# A nanobody against a transketolase C-terminal domain

The surface this nanobody covers consists of a helix, a neighbouring strand and the loop between them. It belongs to a transketolase C-terminal domain-containing protein from Bacillota. None of the binders described here has been made or assayed, and all structures and binding effects are computed.

Target sequence: FDPKADWQLFGEEQAPVVLVTYGRICSEVISAMELLQQQGISAAVIKLGRILPLPQQAVQAALKAQDVFFVEEGIKNGGIGQLFGQALLEQDYKGRYRIAAVDNRFIEQATVARATTLAGLDANGIADSCLRWLG

Starting nanobody: QVQLQESGGGLVQPGGSLRLSCAASGLTSPPAISSWYRQAPGKERELVATTRAADGSTQYADSVKGRFTISRDNAKNTVSLQMNSLKPEDTAVYYCNLLAEDGYDYAFYWGQGTQVTVSS

In silico complex, binder last:
Amino acid sequence: FDPKADWQLFGEEQAPVVLVTYGRICSEVISAMELLQQQGISAAVIKLGRILPLPQQAVQAALKAQDVFFVEEGIKNGGIGQLFGQALLEQDYKGRYRIAAVDNRFIEQATVARATTLAGLDANGIADSCLRWLG
Amino acid sequence: QVQLQESGGGLVQPGGSLRLSCAASGLTSPPAISSWYRQAPGKERELVATTRAADGSTQYADSVKGRFTISRDNAKNTVSLQMNSLKPEDTAVYYCNLLAEDGYDYAFYWGQGTQVTVSS
Repeated sequence: FDPKADWQLFGEEQAPVVLVTYGRICSEVISAMELLQQQGISAAVIKLGRILPLPQQAVQAALKAQDVFFVEEGIKNGGIGQLFGQALLEQDYKGRYRIAAVDNRFIEQATVARATTLAGLDANGIADSCLRWLG
Repeated sequence: QVQLQESGGGLVQPGGSLRLSCAASGLTSPPAISSWYRQAPGKERELVATTRAADGSTQYADSVKGRFTISRDNAKNTVSLQMNSLKPEDTAVYYCNLLAEDGYDYAFYWGQGTQVTVSS
């Protein structure tokens, strides 16, 4: 059963870099992971399938990372990255944490792909942000 | 560059009071979440108090409810912890944590910690 998994891991299980995401942007985040891997960075993606409540096993899987990068679409989604960060702290996470959340200010009736690119949330934009964060 | 400076720790007798302060510089907006944690020797770090900017809500560990009060001053970019009726069990290093924005993204920022010692 369970294609409705509360969460899913893509990539290396104990990767030092973990991207966390939910929703329709997940395909861009997975592609960003692949771009990072092409540059020699061991990275994984945690996809949240259920966000209320947060899956505790997903939080626990992220605890092993040195860097956790939460990617979410739009501030109007209520700051799930803020909740995930709080859950990490409650479990004594000591690594670095960053949230990339962009306001989706569409001027025209752009496609989802075009709007994602304009907001910097396509695979290249996400990978570039991670590289800047990692230093 | 975001930097946090904690102050107000020290030695105090049981029943006494201290006020911890956490001053932040380099922020582009008020922190989304401001928290105080503590870690006693040989123990895991625990959440003491938190406040959220969005609705002003606060949460406290059961062990400190009614004795500790978290507050923030967005004009000064500070968060404070008023600690009253202090007990020996409150002895710990207290850390400030902010989920805050540096102009690009939100991230965790931690202070270096300030020692609180409650002893006769």

Residues are numbered sequentially along each chain, without an antibody numbering scheme. The target's helix presents Gln82, Gly85, Gln86, Leu89 and Glu90, its loop carries Asp92 and Lys94, and its strand displays Tyr97, Arg98 and Ile99. The binder's CDR3 loop runs along the strand, while CDR1, CDR2 and the framework meet the helix and loop. Each candidate is built from, and compared with, the parent, meaning the best design so far.

## CDR3 along the target's strand

The first candidate pairs Asn97Tyr with Tyr106Phe, both in CDR3. Owing to these swaps, the complex is predicted to weaken. In the parent, Asn97 grazes the target's Leu89, while Tyr106 rests against the target's Ile99 and shares a backbone hydrogen bond with it. The candidate has no reliable pose. A bulky ring at 97 or the missing hydroxyl at 106 could be responsible, but the two effects cannot be separated.

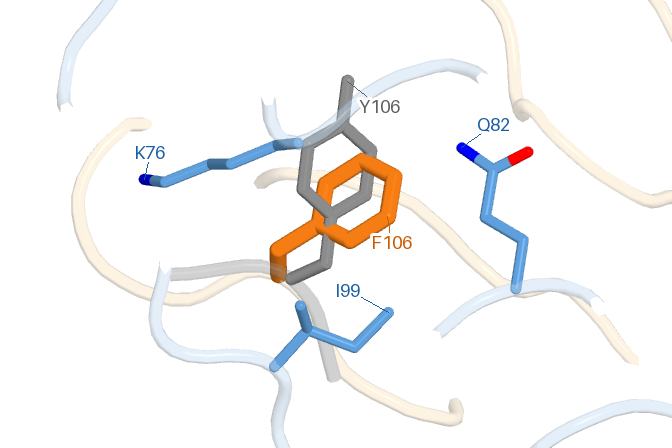
Tyr106Phe beside the target's Lys76, Gln82 and Ile99, with the old side chain gray, the new one orange and target residues blue. The close-ups each come from a single predicted structure, whose polar contacts are dashed; some don't hold up in repeat predictions, and the text doesn't count them.

The next combines Ala32Gly in CDR1 with Tyr106Ile. The thing to know about this pair is that it weakens the modelled interaction. Glycine removes the methyl group that lies against the target's Gln82, and isoleucine puts a branched side chain where the backbone pairs with the target's Ile99. Either might loosen the fit, though the new placement is too uncertain to tell.

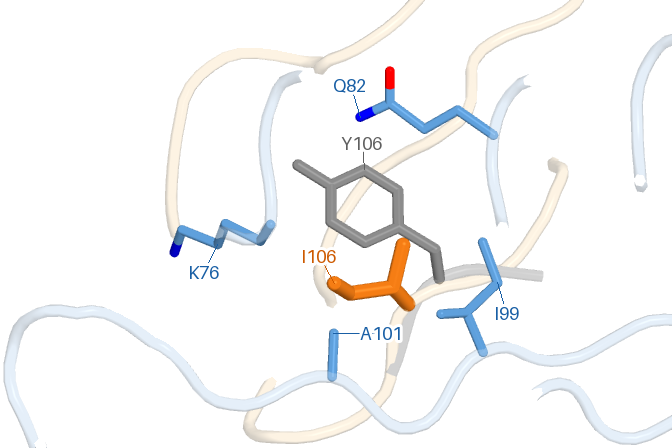
Tyr106Ile near the target's Lys76, Gln82, Ile99 and Ala101.

Under Phe108Ile, the binder's predicted affinity moves sharply downward. The parent's CDR3 phenylalanine touches the target's Gly85, Leu89 and Tyr97, and its backbone hydrogen-bonds to that tyrosine. Because glycine has no side chain, it leaves room on the helix for a flat ring. Isoleucine is hydrophobic too, but shorter and branched, and the lack of a dependable pose suggests that shape matters here.

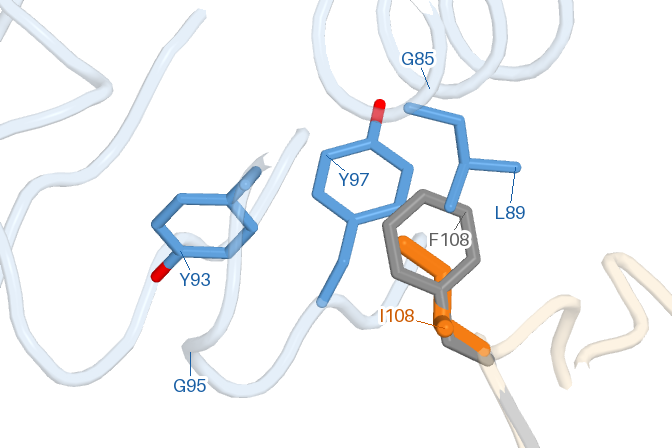
Phe108Ile among the target's Gly85, Leu89 and Tyr97.

Against the target, the candidate carrying Phe108Leu and Tyr109Asp is predicted to perform far worse than the parent. Leucine gives up the ring that spans helix and strand, and aspartate adds a charge where Tyr109 only brushes the target's Arg98. No clear binding mode emerges. The result fits a need for the ring at 108, although the aspartate may contribute.

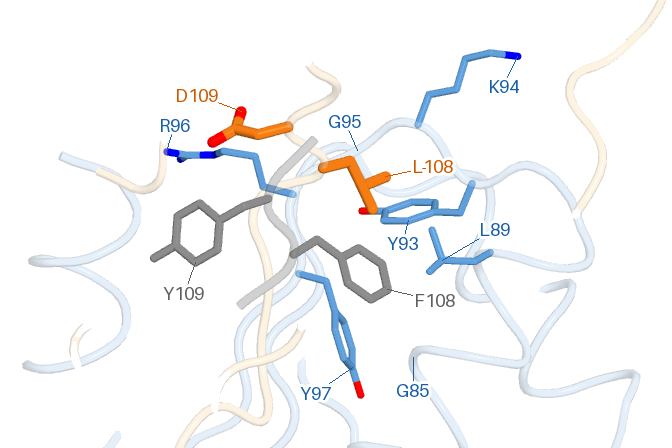
Phe108Leu and Tyr109Asp, laid onto the parent's pose, near the target's Gly85, Leu89 and Tyr97.

Against the parent, the Asp105Pro candidate loses heavily on computed affinity. Asp105, in CDR3, lies against the target's Arg98 and Ile99 and forms a salt bridge with the arginine. Proline removes the charge and constrains the backbone just before it pairs with the strand. Either change could explain why the complex no longer settles into a trustworthy arrangement.

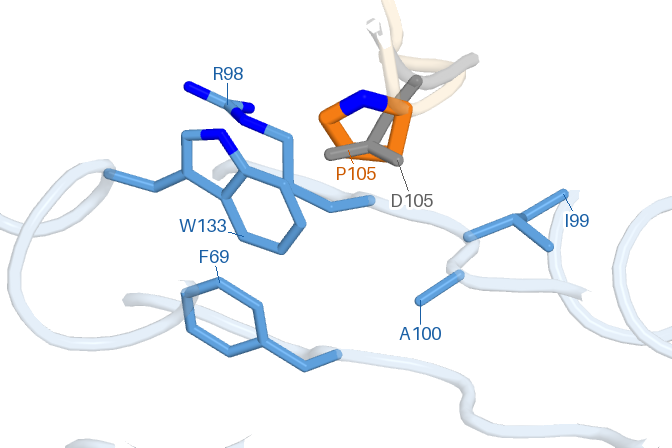
Asp105Pro near the target's Arg98, Ile99 and Trp133.

Owing to Ala32Met and Leu99Gly together, the modelled complex weakens. Both original side chains touch the target's Gln82, and the binder's Leu99, in CDR3, also reaches the target's Ile99. Methionine may crowd its site, while glycine strips away nonpolar surface and makes the loop more flexible. With the pose unresolved, neither swap can be singled out.

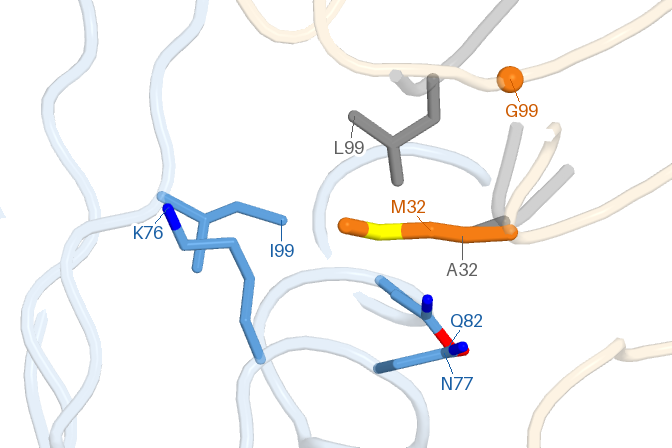
Ala32Met and Leu99Gly around the target's Gln82 and Ile99.

The thing to know about Phe108Ser with Tyr109Asp is that the pair greatly weakens the predicted interaction. Small, polar serine is unlikely to cover the target's Gly85, Leu89 and Tyr97 as phenylalanine does, and again no convincing pose appears. Any chance for the new aspartate to pair with the target's Arg98 evidently fails to compensate.

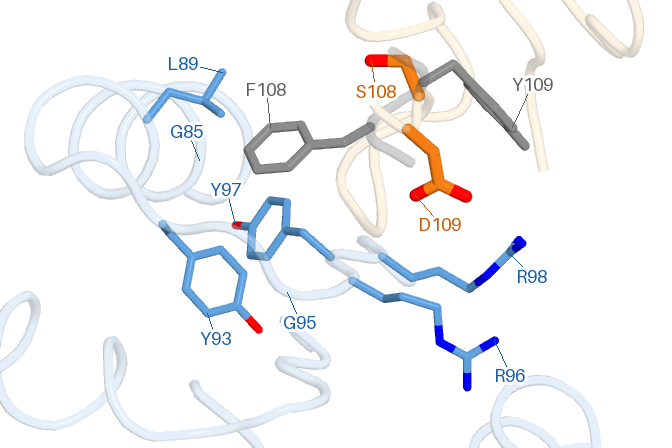
Phe108Ser and Tyr109Asp, laid onto the parent's pose, near the target's Gly85, Leu89, Tyr97 and Arg98.

Under Asp105Lys, the expected affinity moves steeply downward. The swap puts a positive charge where the parent forms its salt bridge to the target's Arg98, and the binder's position becomes uncertain. Lysine and proline have little in common except that both remove the carboxylate, so the acidic group is the likely requirement.

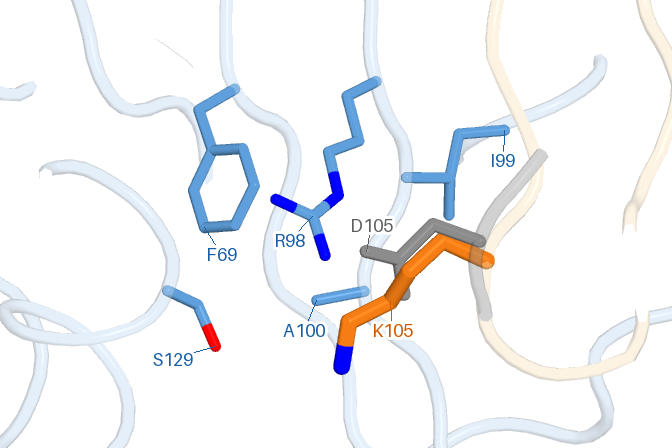
Asp105Lys near the target's Arg98 and Ile99.

## The helix face and nearby Lys76

Against the target, the candidate combining Ala32Ser with Thr50Tyr in CDR2 is predicted to perform better than the parent. Serine keeps the contact with the target's Gln82. Thr50 has no steady partner, whereas tyrosine lies against the target's Gln86 and Glu90 and hydrogen-bonds to both, so its reach and hydroxyl plausibly suit this polar stretch of helix.

The pose also shifts. The binder's Leu47 gains a backbone hydrogen bond to the target's Asp92, and its Glu101 and Asp105 gain salt bridges to the target's Lys76 and Arg132, respectively. Asp105 stops touching the target's Ile99. Neither swap is tested alone, and both pass into the new parent.

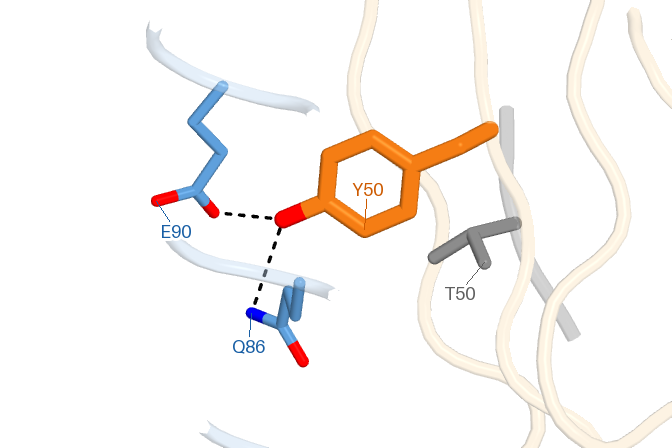
Thr50Tyr beside the target's Gln86 and Glu90.

Against this parent, the Arg52Pro candidate wins on predicted affinity. The CDR2 arginine rests on the target's Gln86 and hydrogen-bonds to it, while proline hardly reaches it, so the contacts do not explain the gain. Proline may stiffen the loop in a useful shape, or avoid the cost of immobilizing a long side chain. The swap is kept.

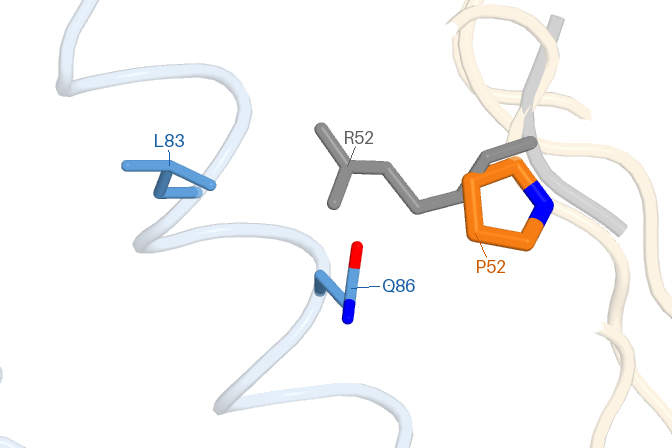
Arg52Pro near the target's Leu83 and Gln86.

Owing to Glu101Arg in CDR3, the computed complex weakens greatly. The glutamate forms a salt bridge with the target's Lys76, but arginine, now of like charge, makes only glancing contact. The binder's Ser32 gains a hydrogen bond to the target's Gln82, and its Leu99 meets the target's Tyr97. These additions apparently cannot offset turning an attraction into a repulsion.

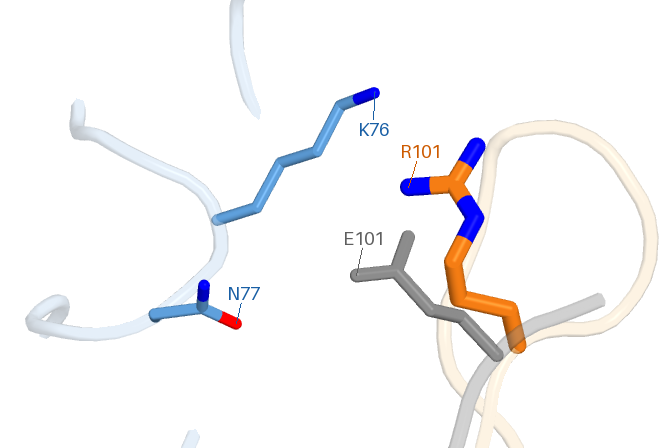
Glu101Arg near the target's Lys76 and Asn77.

The thing to know about Asn97Met is that it strengthens the predicted interaction. Where asparagine scarcely touches the target's Leu89, methionine settles against it, and a flexible, nonpolar chain is a natural partner for leucine. The binder's Leu47 also closes onto that leucine, and its Ala53 gains a backbone hydrogen bond to the target's Gln86. Better burial of the hydrophobic patch probably underlies the gain, and Met97 joins the parent.

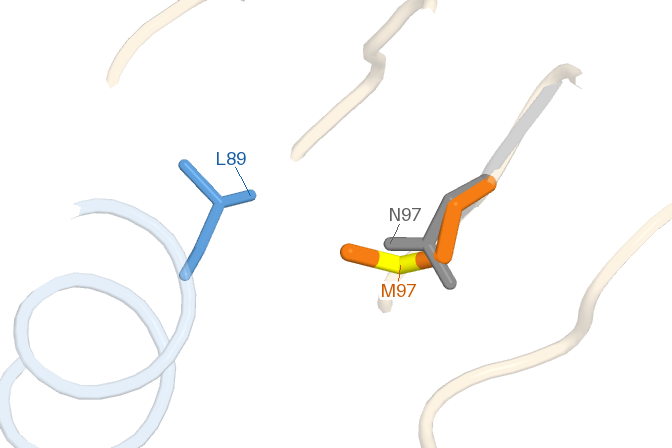
Asn97Met beside the target's Leu89.

## Across helix and strand

Under Tyr106Glu and Tyr109Leu, the modelled affinity moves upward. By this stage Tyr106 touches the target's Lys76, Gln82 and Ile99 and hydrogen-bonds to the glutamine. Glutamate lets go of the lysine but retains the rest, including the backbone bond to the isoleucine. Neither residue at 109 makes steady contact.

Elsewhere, the binder's Glu44 gains a salt bridge to the target's Lys94, and its Leu99 meets the target's Tyr97. Its Asp105 settles against the target's Arg98 while losing the bridge to Arg132. The benefit cannot be assigned to either swap, but position 106 evidently does not require a ring. Both are carried forward.

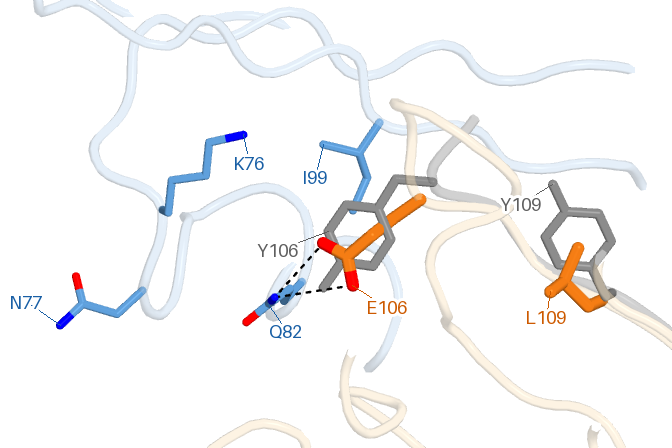
Tyr106Glu and Tyr109Leu, with the target's Lys76, Gln82 and Ile99.

Against the target, the candidate with Ser32Asp and Tyr50His is expected to perform worse than the parent. Aspartate still touches the target's Gln82. Histidine keeps the tyrosine's contacts with the target's Leu89 and Glu90, hydrogen bond included, but loses Gln86, which the binder's Pro52 now touches. The binder's Ala53 loses its hold on both target glutamines, and its Glu106 no longer hydrogen-bonds to Gln82. The smaller ring, the added charge or both may unsettle the fit along the helix.

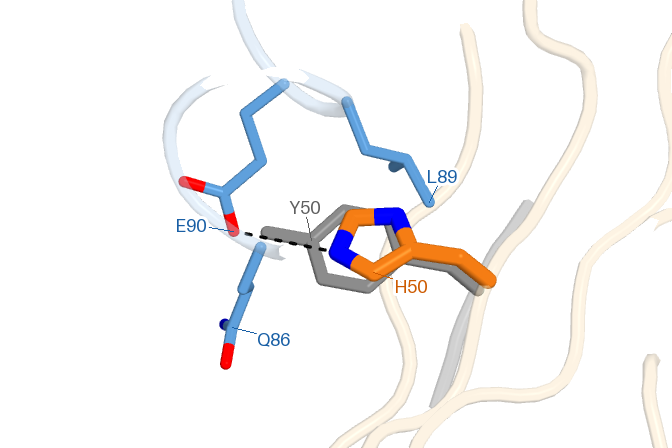
Tyr50His beside the target's Gln86, Leu89 and Glu90.

Against the parent, the candidate pairing Tyr50Asp with Pro52Ser loses badly on predicted affinity. Aspartate removes the ring that covers the target's Gln86, Leu89 and Glu90 and places an acid near that glutamate. Serine relaxes a CDR2 position that has little direct contact. Charge repulsion is a plausible cause, but there is no reliable pose and the swaps remain confounded.

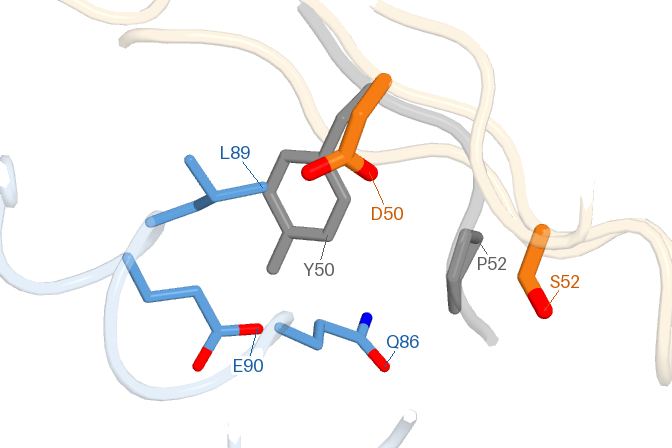
Tyr50Asp and Pro52Ser near the target's Gln86, Leu89 and Glu90.

Owing to Pro52Ile and Asp105Pro, the complex is predicted to weaken severely. Isoleucine, like proline, only skims the target's Gln86. Pro105 still touches the target's Arg98 but loses the salt bridge and the contact with Ile99.

As the pose shifts, the binder's Ile33, Leu99 and Ala107 gain contacts with the target's Leu89, Gly85 and Tyr97, respectively. Its Glu44, Tyr50 and Ala53 lose theirs with the target's Lys94, Gln86 and Gln82. The earlier result for Asp105Pro alone makes that swap the likelier cause.

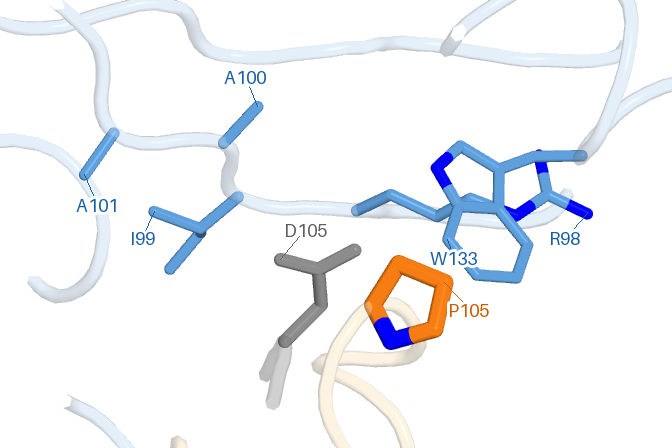
Asp105Pro near the target's Arg98, Ile99 and Trp133.

## What the target asks of a binder

The best design carries Ala32Ser, Thr50Tyr, Arg52Pro, Asn97Met, Tyr106Glu and Tyr109Leu. It is predicted to bind far better than the starting nanobody, and its interface is modelled with confidence.

Final nanobody: QVQLQESGGGLVQPGGSLRLSCAASGLTSPPSISSWYRQAPGKERELVAYTPAADGSTQYADSVKGRFTISRDNAKNTVSLQMNSLKPEDTAVYYCMLLAEDGYDEAFLWGQGTQVTVSS

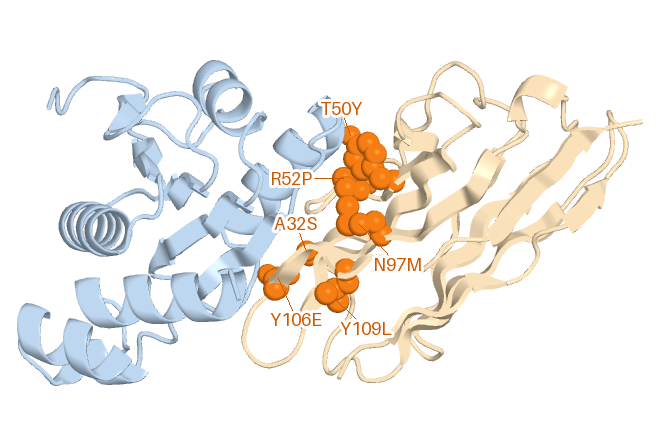
The whole final complex, with the target pale blue, the binder pale orange and the side chains that differ from the start as orange spheres.

Along the strand, the predictions favor backbone pairing from binder positions 106 and 108 to the target's Ile99 and Tyr97, with phenylalanine at 108 lying over the target's Gly85. They also favor acids at 105 and 101, toward the target's Arg98 and Lys76, although the salt bridge from 101 is not among the final model's steady contacts.

Along the helix, they favor methionine at binder position 97 against the target's Leu89, and proline over arginine at 52. Tyrosine at 50 spanning the target's Gln86 and Glu90, a small neutral residue at 32, leucine at 99 and glutamate at 106 also belong to the preferred set, though the evidence for each comes from paired swaps.

The changes to avoid, by these predictions, are removing the ring at 108, putting a positive charge at 101 or 105, and placing proline at 105. Less certainly, they also disfavor a shorter or acidic side chain in place of the binder's Tyr50.